Researcher: The target is the acyl carrier protein of Cyclobacterium xiamenense, and the binder is a 93-residue minibinder.

Target sequence: MGLQRQPMESKFIAIIGYVLELEEQTLELSDRFDAFPEWDSMAQLTLMSELKEKFAFAIEASELRSVETLGELYRRIQAETPKY

Starting binder: MSIEEKEERLRKLQDEIVEILEKKHLPSEEARELIRFLKDFYKLLKKIVSGEEGDDENLKKLKAFKRIFREEYGDIDPEISEIFEKMVEVALQ

The two are predicted to dock like this:
Amino acid sequence: MGLQRQPMESKFIAIIGYVLELEEQTLELSDRFDAFPEWDSMAQLTLMSELKEKFAFAIEASELRSVETLGELYRRIQAETPKY
Amino acid sequence: MSIEEKEERLRKLQDEIVEILEKKHLPSEEARELIRFLKDFYKLLKKIVSGEEGDDENLKKLKAFKRIFREEYGDIDPEISEIFEKMVEVALQ
């Protein structure tokens, strides 16, 4: 594998893997949430809780459901997460 | 009750718990711990309903989940407690 992930991206992907119960190496930022049968209401609540804890990033359930891809969510987190 | 019917009932009960949790203003750490506990609980119940191998071990794990819920989370919300017990009942039918 020639792909290198940024530490922040790796942290995000680890959270997604936990939430969806999938191995991290199977996940790409281009993946759609709705392609995962594990993406149910509990997964959404879990992700909201993990993002608040790990990134200090708050998102409402209705807004989270409107996000299409992992990368779209990741970019929103990047935009709202100060680098400190 | 068929496996499919049990799974549908469990999914609806899980949605009810999620709705209650979205409305509560629990401290972030307490909410995170309970959410993780309920995620693992639901995963176990699906294994029990599907009849996967290791049923004796899964039933031992279920007994542990029931004890932990009563000891750690039983006072959070009586509606959550009622739904938790219903989910156990559905899984064991």
């Amino acid at each position: 594998m020639g792909l290198q992930r940024q530490p922040m991206e790796s942290k995000f992907i680890a959270i997604i893997g936990y939430v969806l119960e999938l191995e991290e190496q199977t996940l790409e930022l281009s993946d759609r949430f709705d392609a995962f049968p594990e993406w149910d209401s509990m997964a959404q609540l879990t992700l909201m809780s993990e993002l608040k804890e790990k990134f200090a990033f708050a998102i409402e359930a209705s807004e989270l459901r409107s996000v299409e891809t992992l990368g779209e969510l990741y970019r929103r987190i990047q935009a709202e997460t100060p680098k400190y | 009750m068929s496996i499919e019917e049990k799974e549908e009932r469990l999914r609806k009960l899980q949605d009810e718990i999620v709705e209650i949790l979205e409305k509560k203003h629990l401290p972030s750490e307490e909410a995170r711990e309970l959410i993780r506990f309920l995620k693992d609980f639901y995963k176990l119940l699906k294994k029990i309903v599907s009849g996967e191998e290791g049923d004796d071990e899964n039933l031992k794990k279920l007994k542990a989940f029931k004890r932990i819920f009563r000891e750690e989370y039983g006072d959070i919300d009586p509606e959550i407690s009622e739904i938790f017990e219903k989910m156990v009942e559905v899984a064991l039918q």

Where do they meet?

Modeller: At a mostly helical site. The target offers nonpolar M42 and L45, polar S41 and T46, and several acidic residues, including E21, E50 and E53. All structures and binding outcomes here are predictions drawn from a modeled interface, with nothing measured.

Researcher: With the starting binder as the working design, what does K39V in helix 2 do?

Modeller: It is computed to be unfavorable. The lysine lies against target Y18, V19, M42 and T46, hydrogen-bonds to the V19 backbone and forms a salt bridge with E21. Valine, short and uncharged, keeps only the M42 contact.

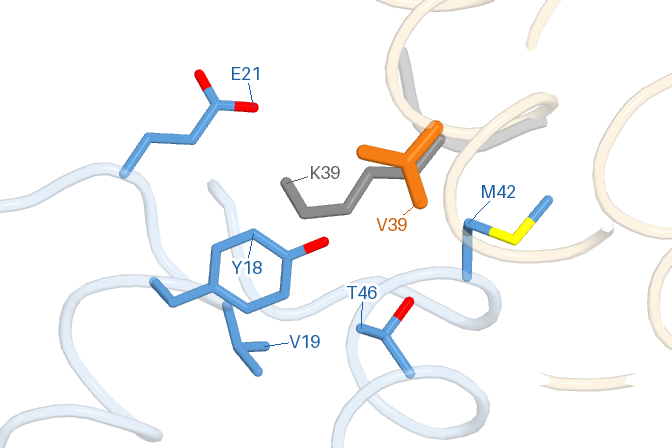
K39V beside target Y18, V19, E21, M42 and T46, with the old side chain gray, the new one orange and target residues blue. In every panel, a dashed line is a polar contact in that particular model; the text goes by what most predictions agree on, which may be fewer bonds.

Researcher: What about R32N/I35Q, in the same helix?

Modeller: That design is far less likely to bind, by the model. Binder R32 rests against target E53, and I35 against target L45 and T46. After the swaps there is no reliable placement on the target. A polar amide may suit L45 poorly, but the effects of the two swaps cannot be separated.

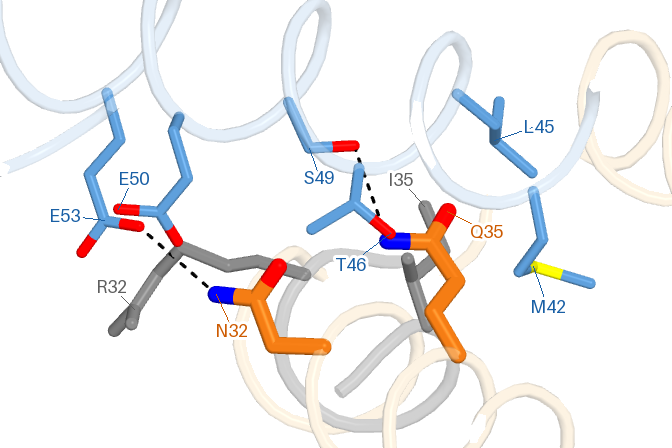
R32N/I35Q with target L45, T46, S49, E50 and E53.

Researcher: And V18I, in helix 1?

Modeller: The swap is computed to be strongly unfavorable. Binder V18 sits among target S41, M42 and L45, and with isoleucine the model finds no dependable arrangement of the complex. There may be no room for even one more carbon.

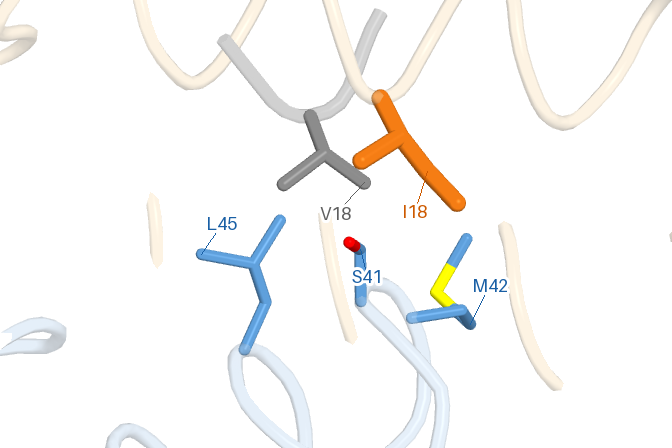
V18I with target S41, M42 and L45.

Researcher: How does L21A/I35L fare, with a swap in each of those helices?

Modeller: By the model, it is much less likely to bind. Both original side chains touch target L45, and I35 also meets T46. The new complex is too uncertain to read contacts from. Shortening one side chain while reshaping the other plausibly spoils the fit around L45.

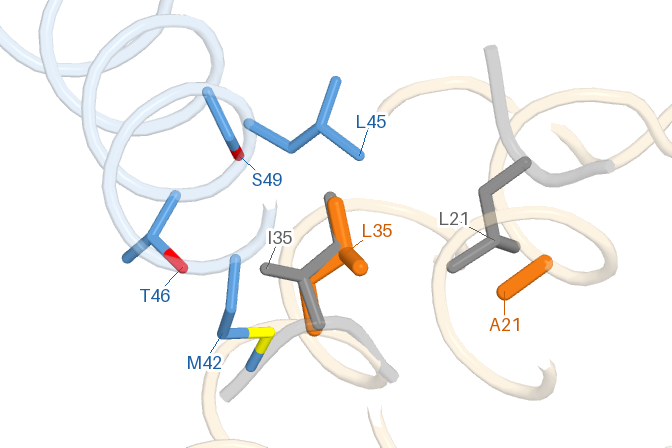
L21A/I35L with target M42, L45, T46 and S49.

Researcher: What happens with Q14E/K43L?

Modeller: The pair is computed to be unfavorable. In helix 1, binder E14 keeps the glutamine's contact with target M42 but brings a negative charge near target D40. In helix 2, L43 still touches target E21, without the lysine's positive charge. Either change could suit this acidic surface less well.

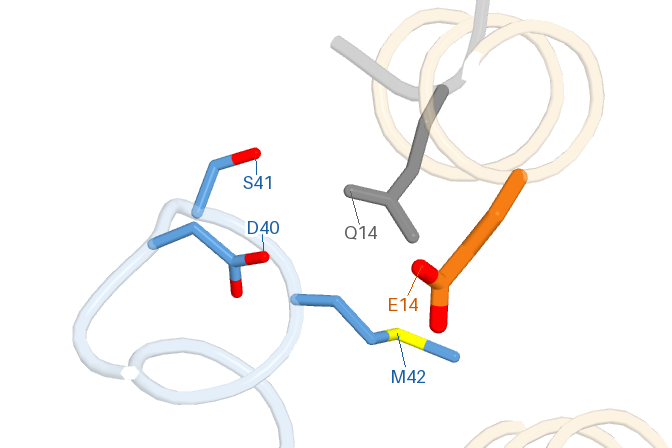
Q14E with target D40, S41 and M42.

Researcher: And S28Y/K39S, which changes a loop as well as helix 2?

Modeller: This design is less likely to bind, by the model. Binder S28 only grazes target K52, whereas tyrosine lies against it and hydrogen-bonds to the backbone of target S49 and E53. Serine at binder position 39, however, gives up the lysine's salt bridge, hydrogen bond and close packing. That loss probably outweighs the new loop contacts, consistent with K39V.

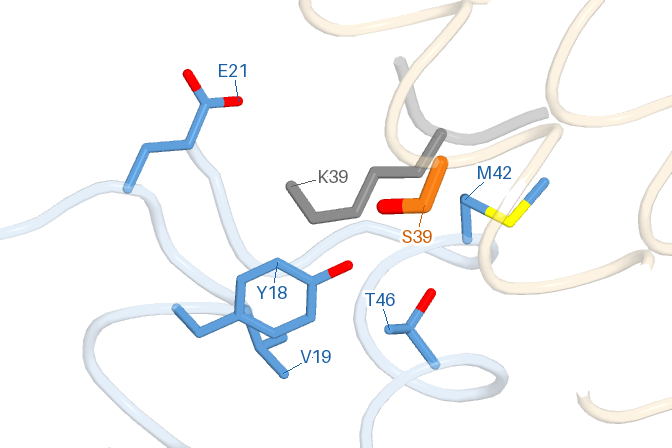
K39S with target Y18, V19, E21, M42 and T46.

Researcher: What does E22L do in helix 1?

Modeller: It is computed to be strongly favorable, and this becomes the working design. The glutamate hardly reaches target L45, A61 and R65, while leucine settles against L45, M48 and A61. Those three are nonpolar, so the gain likely comes from covering them with a side chain that is easy to remove from water. Binder Q14 also gains a hydrogen bond to target D40.

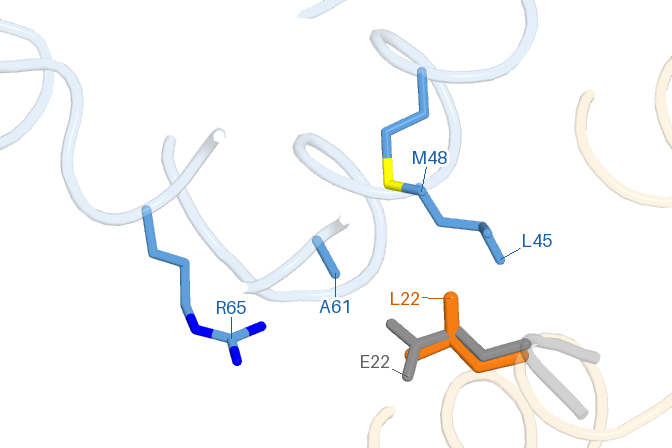
E22L with target L45, M48, A61 and R65.

Researcher: What does P27F/R32I do on top of that?

Modeller: It makes the design more likely to bind, by the model, and both swaps carry forward. The loop proline has no stable contact, but phenylalanine reaches target K52 and A58. Binder I32 stays against target E53, though the salt bridge that arginine makes there in the working design is gone. The added aromatic surface may more than compensate, but neither swap is seen alone.

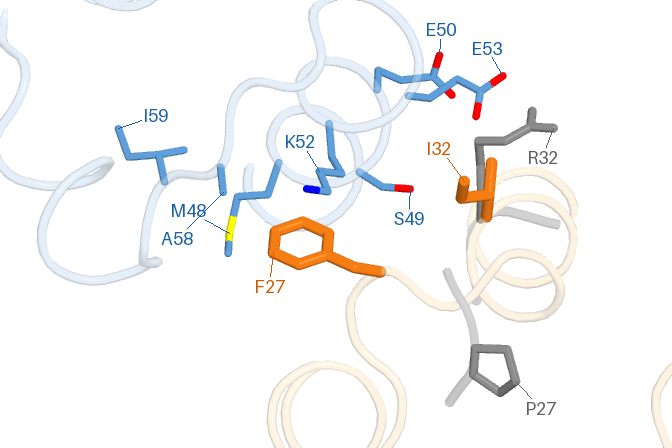
P27F/R32I with target M48, S49, K52, E53 and A58.

Researcher: How about L22A/I32L?

Modeller: That combination is computed to be strongly unfavorable. Binder A22 loses target M48 and A61 and only brushes L45. Binder L32 keeps target E53 and adds S49, while K39 loses its backbone hydrogen bond, which in the working design goes to target Y18. Given the E22L result, uncovering the nonpolar patch is the likelier cause.

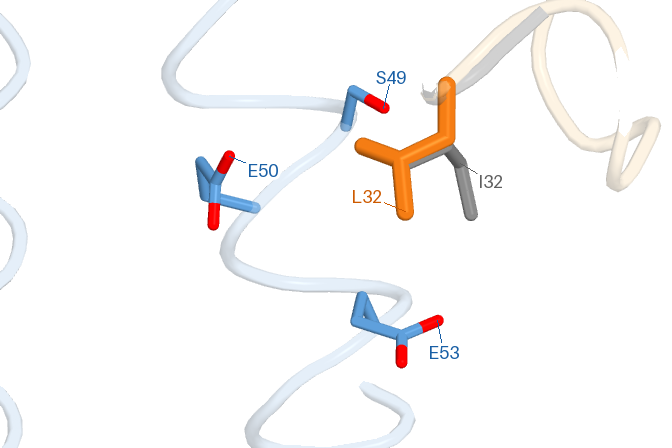
I32L with target S49, E50 and E53.

Researcher: And E53G, at the binder's own E53?

Modeller: It is computed to be about neutral and is not kept. Neither glutamate nor glycine at this loop position makes a lasting contact with the target, which fits the lack of change.

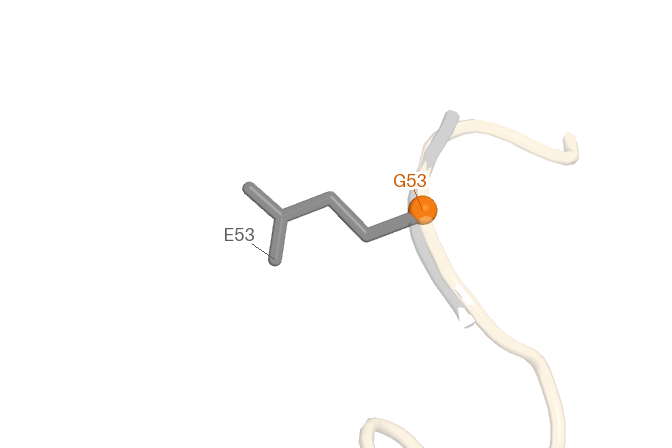
E53G in the binder, with no target residue near enough to draw.

Researcher: What comes of I17L/I35L?

Modeller: The design is far less likely to bind, by the model. Binder position 17, in helix 1, has no stable target contact either way. Binder L35 keeps target L45 but loses T46. Elsewhere, L22 parts from target M48, and K39 loses its hydrogen bond to target Y18. Leucine and isoleucine differ only in branching, so shape seems to matter, though I35L again comes with another swap.

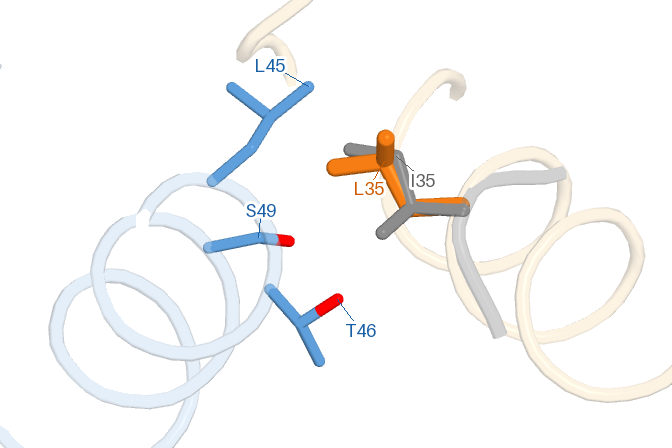
I35L with target L45, T46 and S49.

Researcher: What about F27Y/R36D, in the loop and helix 2?

Modeller: Together they are computed to be strongly unfavorable. Binder Y27 trades target K52 and A58 for L45, M48 and a backbone hydrogen bond with S49. Binder D36 hydrogen-bonds to target Y18 in place of the arginine's salt bridge with E50. Although binder E19 gains a salt bridge with target R65, K39 loses its bridge to target E21 and its packing against Y18. The binder appears to shift, perhaps because aspartate is a poor partner for target E50.

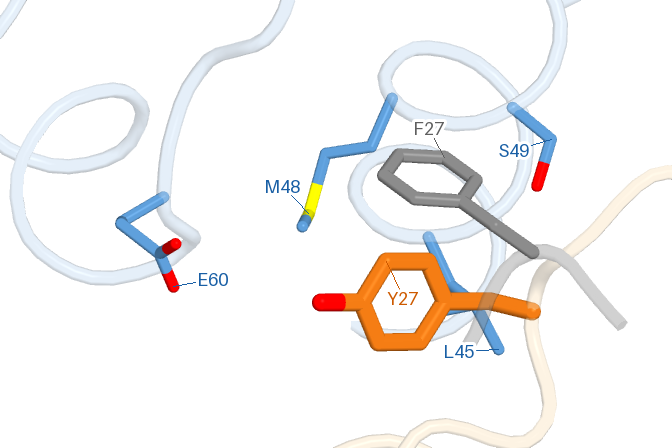
F27Y with target L45, M48, S49 and E60, the old binder overlaid on the new pose.

Researcher: And K43A, in helix 2?

Modeller: By the model, that leaves the design less likely to bind. In the working design, K43 lies against target E21 and forms a salt bridge with it. Alanine scarcely reaches that residue, so the lysine's length and charge both appear useful.

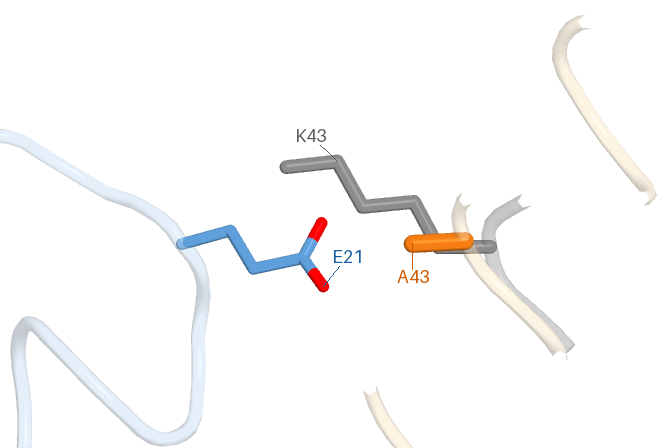
K43A with target E21.

Researcher: How does D15H/K39V compare?

Modeller: It is computed to be strongly unfavorable. In helix 1, histidine preserves the aspartate's hydrogen bond to target S41. Binder V39 touches only target T46, giving up Y18, V19 and the E21 salt bridge. K39V is already unfavorable alone in the starting binder, so it probably contributes, though histidine may have its own cost.

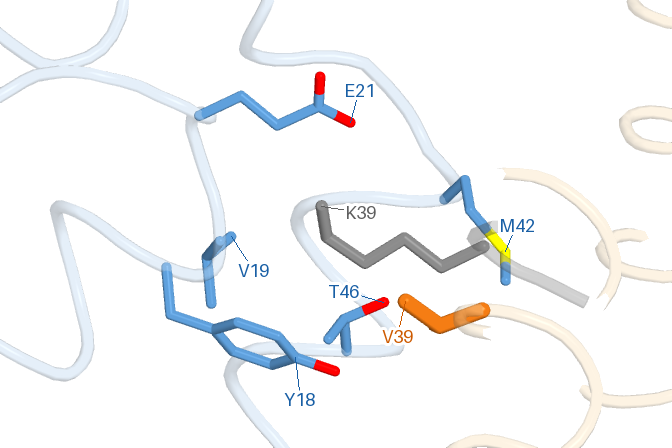
K39V with target Y18, V19, E21, M42 and T46.

Researcher: What does A31I/Y42K do, both in helix 2?

Modeller: The pair is computed to be favorable and joins the working design. Binder Y42 only skims target D40, whereas lysine forms a salt bridge with it. Position 31 has no steady contact before or after, and binder F27 gains contacts with target L45 and S49. The new charge pair is a plausible reason, but an indirect effect of I31 cannot be excluded.

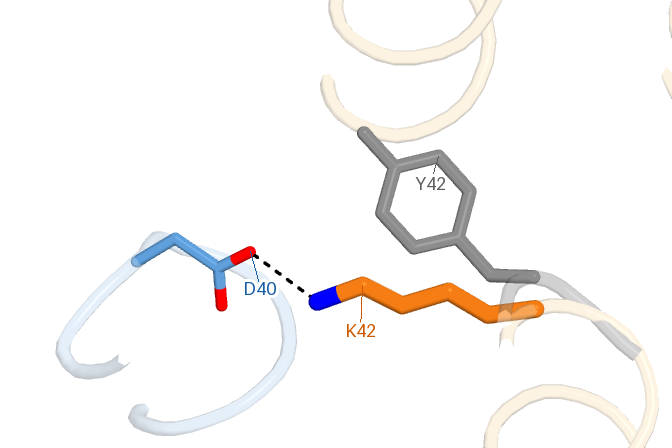
Y42K with target D40.

Researcher: And I35V/K63R?

Modeller: That design is about as likely to bind as the working design, by the model, and is not adopted. Binder V35 keeps target L45 and T46 and adds S49. Binder position 63, in helix 3, makes no lasting contact with either side chain.

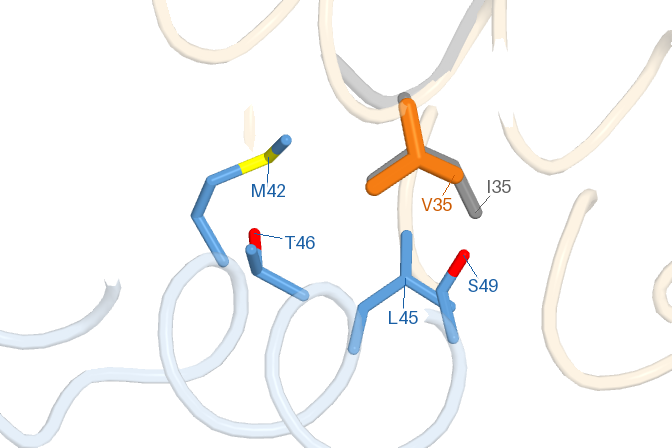
I35V with target M42, L45, T46 and S49.

Researcher: What about I35V alone?

Modeller: It too is computed to be about neutral, so I35 stays. Valine again meets target L45, T46 and S49. Like isoleucine, it branches right next to the backbone, which may explain why it is tolerated while the designs with leucine or glutamine here fare poorly.

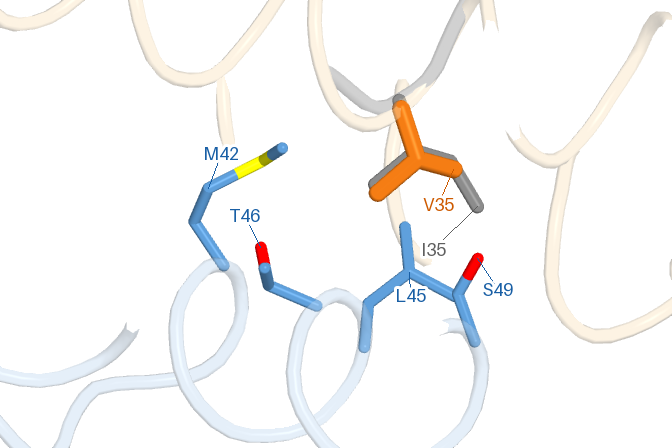
I35V alone, with target M42, L45, T46 and S49.

Researcher: And L21A alone?

Modeller: The design becomes much less likely to bind, by the model. Alanine still touches target L45, as leucine does, but binder F27 loses its own contact with L45. The contacts only partly explain so large a drop. Leucine's bulk may support the packing around it.

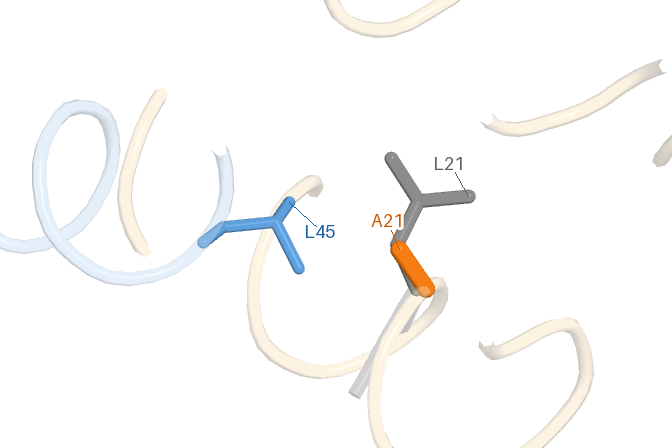
L21A with target L45.

Researcher: What happens with F27V/R36F?

Modeller: It is computed to be strongly unfavorable. Binder F27 covers target L45, M48, S49 and K52, and valine holds none of them. Binder F36 lies against target Y18, T46, S49 and E50 but cannot make the arginine's salt bridges, now with E50 and E53. Binder I35 also loses target T46. New contacts from binder L26 to target M48 and K52, and from binder K42 to target M42, apparently do not make up the difference.

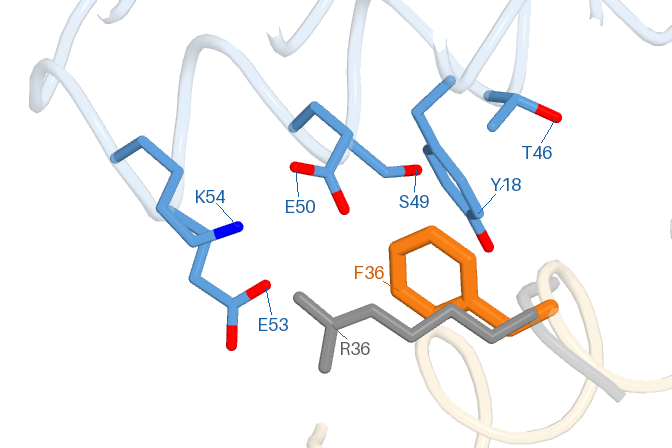
R36F with target Y18, T46, S49, E50, E53 and K54.

Researcher: Which design is best overall?

Modeller: The one carrying E22L/P27F/A31I/R32I/Y42K. By the model, it is far more likely to bind than the starting binder, and its interface is predicted with confidence.

Final sequence: MSIEEKEERLRKLQDEIVEILLKKHLFSEEIIELIRFLKDFKKLLKKIVSGEEGDDENLKKLKAFKRIFREEYGDIDPEISEIFEKMVEVALQ

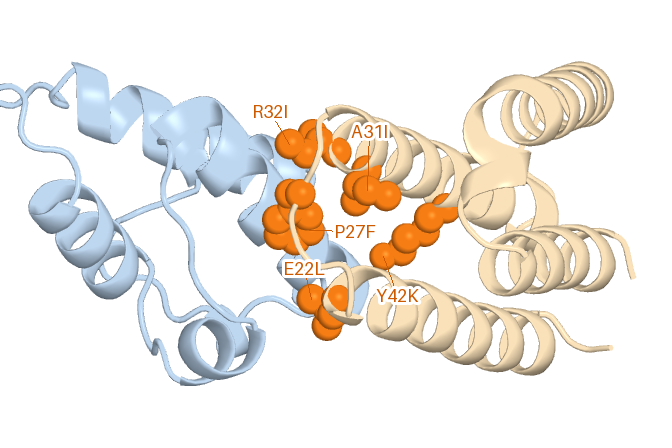
The whole final complex, with the target pale blue, the binder pale orange and side chains that differ from the start as orange spheres.

Researcher: So what does this target want from a binder?

Modeller: The predictions favor a closely fitted nonpolar center over target M42, L45, M48 and A61. On the binder, that means valine at 18, leucines at 21 and 22, and isoleucine or valine at 35, with L22 the clearest single gain. Phenylalanine at 27 extends that surface, though its evidence comes from paired swaps.

Around the center, they favor long, positive side chains facing the target's acids: binder K39 and K43 at target E21, R36 at target E50 and E53, and K42 at target D40. Binder Q14 and D15 supply hydrogen bonds to target D40 and S41.

They disfavor trimming the central leucines to alanine, enlarging V18, or shortening K39 or K43. Designs with an acid at binder position 14 or 36, or with leucine or glutamine at 35, also fall behind, although each includes another swap.